# Designing a nanobody against a Sphingomonas PqqD family protein

Our target is a PqqD family protein from an unclassified Sphingomonas.

Target sequence, possibly a single domain: METRQVIFRKNIGQFLETEIDGEAVLMKVETGRFNALKETGMAIWQAIDGHRDPAAIAASLAERYDIAPDICAADIDAFLRELEQAGFVVAA

Starting nanobody, numbered sequentially along the chain: QVQLQESGGGLVQAGGSLRLSCAASGTISSLDTMGWYRQAPGKEREFVATISGFGKPKYADSVKGRFTISRDNAKNTVYLQMNSLKPEDTAVYYCAVGYQLSVEDPDEYTYWGQGTQVTVSS

Every structure and binding outcome here is computed, and none has been measured.

## 1. Y99L

We begin in the binder's CDR3, where Tyr99 only grazes the target's Lys38, and put in leucine. Predicted binding is reduced, so the starting design remains our baseline. The model cannot place this candidate on the target with confidence. So faint a contact hardly explains the loss; perhaps the tyrosine supports its own loop.

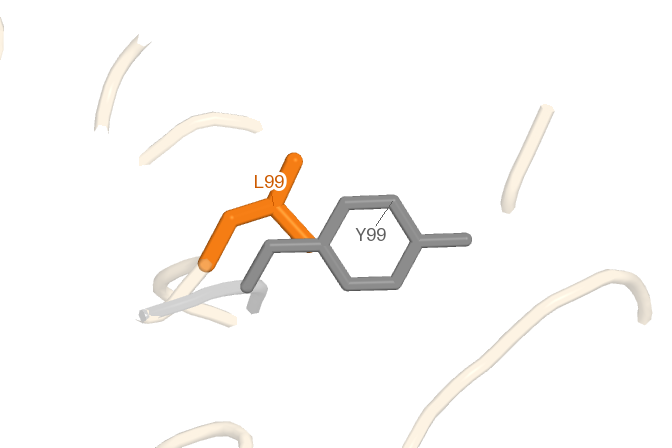
Y99L, with the old side chain in gray and the new one in orange; target residues, blue in these close-ups, are too distant to appear here. These views use one predicted model apiece and draw its polar contacts as dashes; the text counts only contacts that most of the models share.

## 2. E104I

Further along CDR3, Glu104 rests against Phe34 on a target strand. With isoleucine there, the candidate ranks worse, and we drop it. Its pose is uncertain, so we cannot say why, but a hydrophobic side chain beside an aromatic ring is no guarantee of a gain.

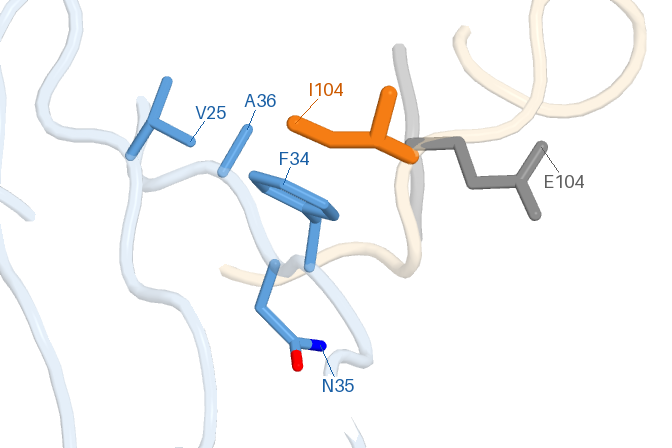
E104I beside the target's Val25, Phe34, Asn35 and Ala36.

## 3. L31G + P106R

In CDR1, Leu31 sits against the target's helical residues Thr40, Ile44, Asp75 and Phe79, and loop residue Ile71. In CDR3, Pro106 makes a backbone hydrogen bond to the target's Lys38. They become glycine and arginine, respectively.

The result is a predicted loss, with no reliable pose, and we keep neither mutation. Glycine removes hydrophobic contact surface, while losing proline may loosen CDR3. Either could be responsible.

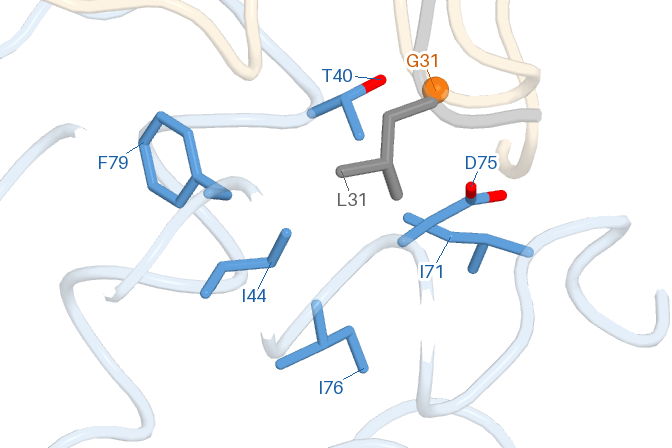
L31G among the target's Thr40, Ile44, Ile71, Asp75 and Phe79.

## 4. L31A + S52D

Now the same Leu31 becomes alanine, and CDR2's Ser52, which brushes the target's Glu39 and Thr40, becomes aspartate. By the model, this candidate is far less likely to bind, and the baseline stands.

No dependable complex emerges. Alanine may underfill the space leucine occupied, and aspartate may be repelled by Glu39, but we cannot separate the two effects.

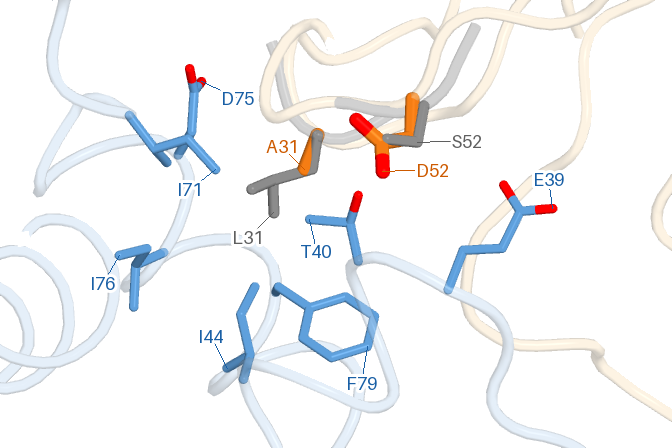
L31A + S52D with the target's Glu39, Thr40, Ile44, Asp75 and Phe79.

## 5. L31V + F54L

This time Leu31 becomes valine. Alongside it, leucine replaces CDR2's Phe54, which lies against the target's Thr40, Ala43, Leu61, Tyr65, Pro69 and Ile71. Predicted binding is improved, and the pair becomes our baseline.

Val31 retains the target's Thr40, Ile44 and Asp75. Leu54 retains Thr40, Ala43, Tyr65 and Pro69, and adds a backbone hydrogen bond to Thr40. Elsewhere, the binder's Ser30 bonds to the backbone of Cys72, its Ser52 meets Glu39, and its Glu108 forms a salt bridge with Lys38. Slightly smaller hydrophobic side chains may let the loops seat better, though neither mutation can take the credit alone.

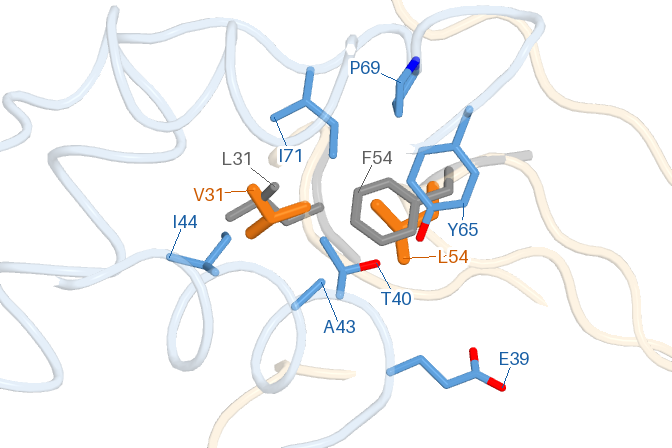
L31V + F54L against the target's Thr40, Ala43, Ile44, Tyr65 and Pro69.

## 6. L54K

What about lysine in place of Leu54, against the target's Thr40, Ala43, Tyr65 and Pro69? We get a large predicted loss and keep leucine. The model finds no convincing placement, probably because this largely nonpolar patch compensates poorly for taking a charge out of water.

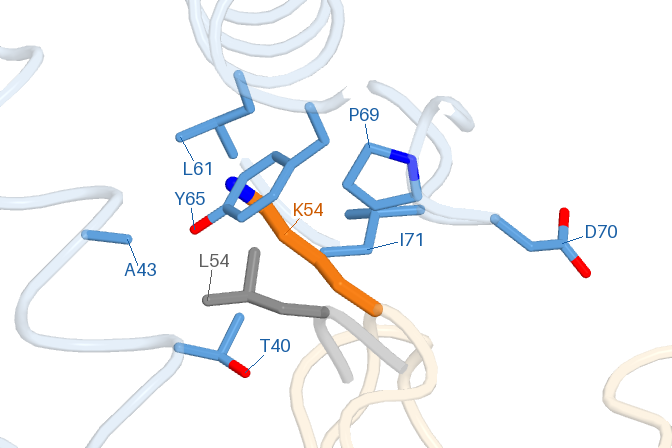
L54K, laid onto the earlier design's pose, near the target's Thr40, Ala43, Tyr65 and Pro69.

## 7. V31H

Next, histidine replaces the binder's Val31, which touches the target's Thr40, Ile44 and Asp75. The candidate ranks far worse, and valine stays. With no trustworthy pose, we can only infer that a rigid, polar ring fits badly where aliphatic side chains have been accommodated.

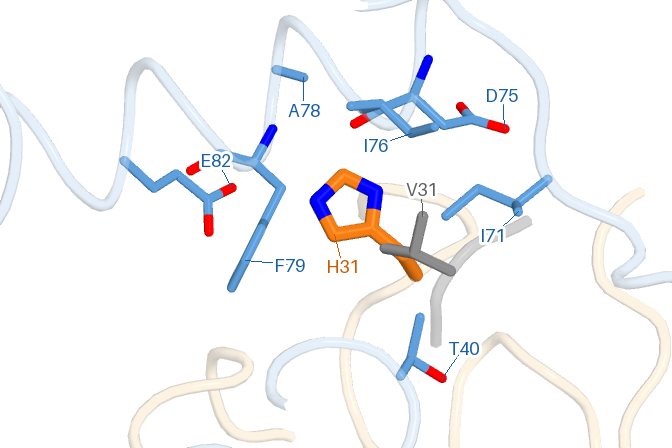
V31H near the target's Thr40, Ile71, Asp75 and Phe79.

## 8. S29N + G53P

Ser29 in CDR1, just within reach of the target's Asp75, becomes asparagine. Gly53 in CDR2, whose backbone hydrogen-bonds to the target's Thr40, becomes proline. Predicted binding is reduced, and both are set aside.

The binding geometry is unresolved. Proline restricts the backbone and has no amide hydrogen to donate, so it could disturb the Thr40 bond, although the asparagine may also contribute.

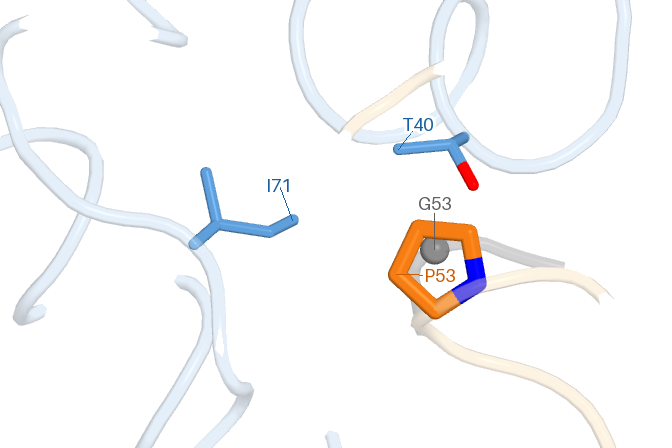
G53P beside the target's Thr40 and Ile71.

## 9. E104I

We return to isoleucine at binder position 104, on a baseline where Glu104 only skims the target's Arg33 and Phe34. Predicted binding is essentially unchanged, so we keep glutamate.

Ile104 makes no consistent target contact, and the binder loses its Ser52 contact with Glu39 and its Glu108 salt bridge to Lys38. This mutation ranked worse earlier, so its cost seems to depend on the rest of the design. It helps in neither setting.

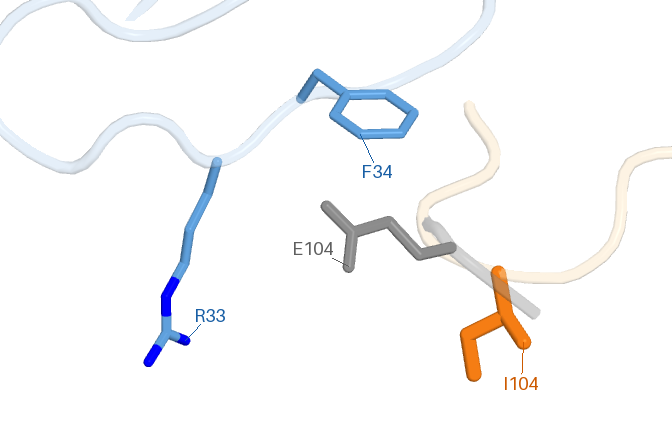
E104I near the target's Arg33 and Phe34.

## 10. S52P + L54F

In CDR2, Ser52, lying against the target's Glu39, becomes proline. Leu54, on the patch around the target's Ala43 and Tyr65, reverts to phenylalanine. The model finds this candidate less likely to bind, and the baseline holds.

Pro52 hardly reaches Glu39 and Thr40. Phe54 keeps Thr40 and Tyr65 but trades Ala43 and Pro69 for Leu61 and Ile71. The binder's Ser30 bond to Cys72 and Glu108 bridge to Lys38 both disappear. A stiffer loop, a bulkier side chain or both may shift the fit.

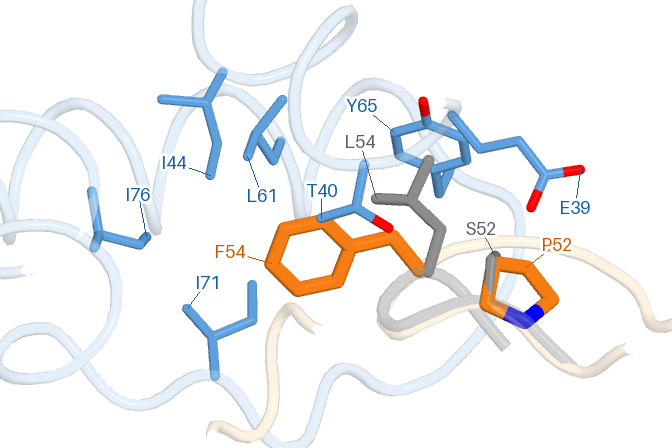
S52P + L54F with the target's Glu39, Thr40, Leu61, Tyr65 and Ile71.

## 11. S52I

Here we change Ser52 alone, putting isoleucine next to the target's Glu39. Predicted binding is sharply reduced, so serine stays. The model settles on no clear pose. A branched hydrophobic side chain may crowd this spot while offering the carboxylate no hydrogen bond.

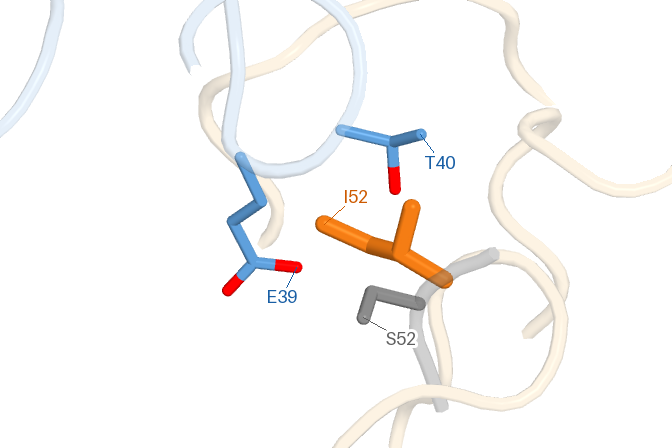
S52I, laid onto the earlier design's pose, beside the target's Glu39 and Thr40.

## 12. K58R

Lys58 in CDR2 forms a salt bridge with the target's Glu39, and we exchange it for arginine. The candidate ranks about the same and is not carried forward.

Arg58 has no lasting target contact. The binder's Leu54 also loses Ala43, and its Glu108 loses Lys38. Since the ranking holds anyway, these particular salt bridges appear dispensable.

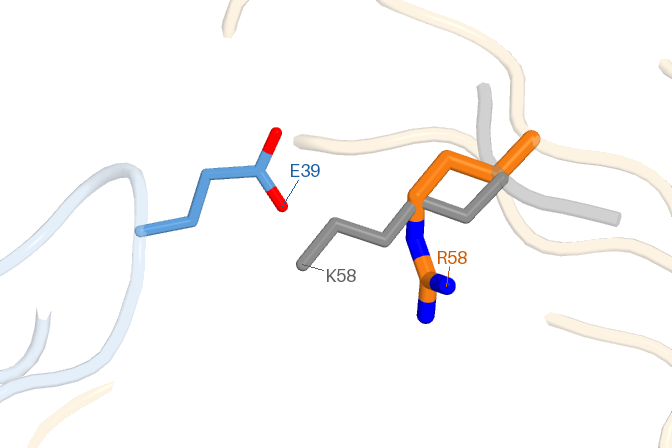
K58R and the target's Glu39.

## 13. T33D

Back in CDR1, Thr33 makes only glancing contact with the target's Glu39. Aspartate there gives a predicted gain, and we have a new baseline.

Asp33 itself only brushes Lys38 and Thr40, but the contacts around Glu39 reorganize. The binder's Ser52 now hydrogen-bonds to it, Leu54 and Lys56 lie against it, and Lys58 gives up its salt bridge. The binder's Val31 also loses Thr40. The benefit may come from this rearrangement, perhaps helped by attraction to the target's Lys38.

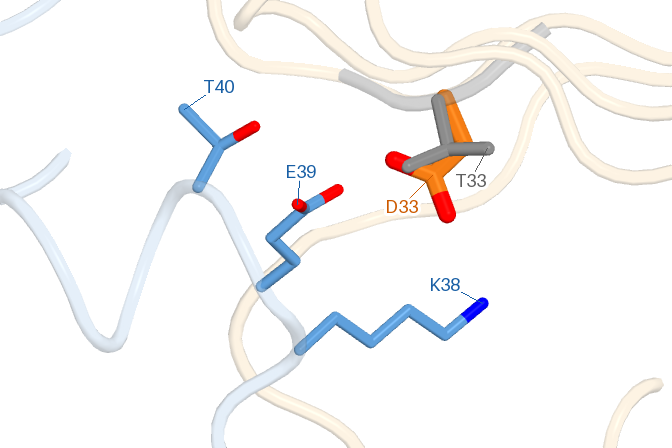
T33D beside the target's Lys38, Glu39 and Thr40.

## 14. V31T

The binder's Val31 now touches the target's Ile44 and Asp75. We try threonine, which has a similar shape but carries a hydroxyl. Predicted binding is about level, and valine is retained. Thr31 contacts Thr40 and Asp75 but loses Ile44, suggesting that a compact, branched side chain can bring some polarity here.

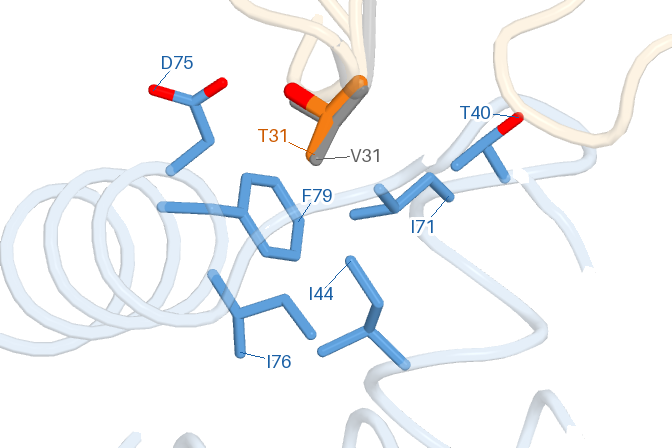
V31T among the target's Thr40, Ile44, Asp75 and Phe79.

## 15. S52N

The binder's Ser52, currently hydrogen-bonded to the target's Glu39, becomes asparagine. By the model, this candidate is more likely to bind, and it takes over as the baseline.

Yet Asn52 only grazes Glu39 and Thr40, so the contacts do not explain the gain. A neutral, polar side chain may suit the shape of CDR2 and its acidic neighbor in a way isoleucine does not.

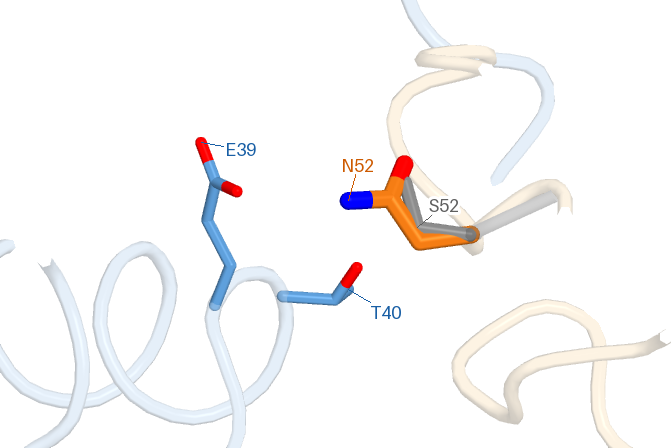
S52N next to the target's Glu39 and Thr40.

## 16. L54F + L101K

The binder's Leu54, against the target's Glu39, Thr40, Ala43, Tyr65 and Pro69, becomes phenylalanine. Lysine replaces CDR3's Leu101, which spans the target's strand residues Asn35 and Leu37 and helical residues Glu82 and Leu83. The candidate ranks far worse, and both leucines stay.

Phe54 exchanges Glu39 and Pro69 for Ile67 and Ile71. Lys101 forms a salt bridge with Glu82 but loses leucine's packing. The binder's Val31 gains Ile76, and its Asp33 bonds to the backbone of Glu39 and Thr40. Against that, the binder loses the Lys56 bridge to Glu39, the framework Asn73 bond to Asp70's backbone, and Gln100's backbone pairing with Lys38. Charging a hydrophobic site is a plausible cause, but phenylalanine may share the blame.

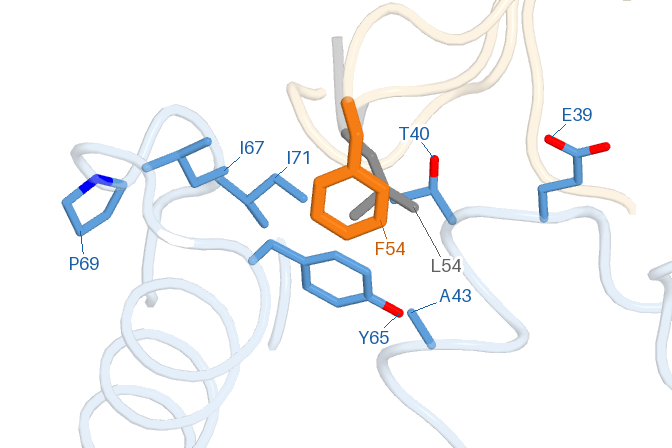
L54F among the target's Thr40, Ala43, Tyr65, Ile67 and Ile71.

## 17. D33Q

The binder's Asp33, in light contact with the target's Lys38 and Thr40, becomes the longer, neutral glutamine. We see a large predicted loss and keep aspartate.

Gln33 just reaches Glu39. The binder's Asn52 gains a hydrogen bond to Glu39 and its Leu101 gains Phe79, but Leu54 and Lys56 lose their hold on Glu39, and Gln100 no longer lies against Gly41. Aspartate's short reach or its charge probably helps organize this region.

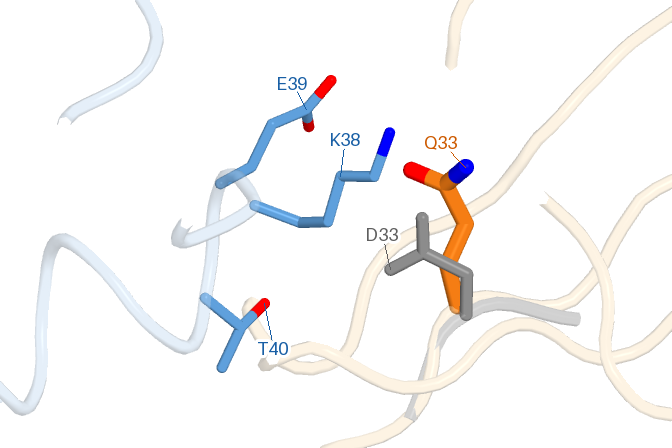
D33Q beside the target's Lys38, Glu39 and Thr40.

## The best design overall

Candidate 15 comes out on top, carrying L31V + T33D + S52N + F54L. Its predicted binding is greatly improved over the start, and its interface is modelled with confidence.

Final sequence: QVQLQESGGGLVQAGGSLRLSCAASGTISSVDDMGWYRQAPGKEREFVATINGLGKPKYADSVKGRFTISRDNAKNTVYLQMNSLKPEDTAVYYCAVGYQLSVEDPDEYTYWGQGTQVTVSS

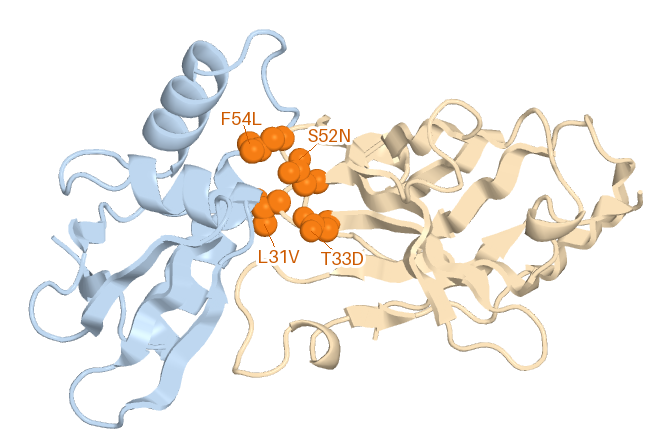
The whole final complex, with the target in pale blue, the binder in pale orange and the side chains that differ from the start as orange spheres.

## What this target wants

The predictions favor a CDR3 held by backbone hydrogen bonds. The binder's Gln100 bonds to the target's Lys38, Thr40 and Gly41, and its Ser102 to Asn35 and Ala36, although neither binder residue was varied. Between them, a hydrophobic Leu101 covers the target's Leu37 and Leu83. Tyr99 and Glu104 are best left alone.

In CDR1, the model favors a compact, branched residue at 31, valine or threonine, against the target's Asp75 and its neighbors. Ser30 supplies hydrogen bonds to Asp75 and Cys72, and the framework's Asn73 bonds to Asp70. At binder position 33, aspartate is preferred despite its faint contacts.

In CDR2, the favored arrangement is a neutral, polar asparagine at 52, glycine at 53 bonding to the target's Thr40, and leucine at 54 on the Ala43, Tyr65 and Pro69 patch. The binder's Lys56 pairs with the target's Glu39.

The predictions argue against histidine at binder position 31, glutamine at 33, isoleucine at 52 and lysine at 54. We should also be wary of glycine or alanine at 31, aspartate at 52, proline at 52 or 53, a return to phenylalanine at 54 and lysine at 101, though these were tested only in pairs.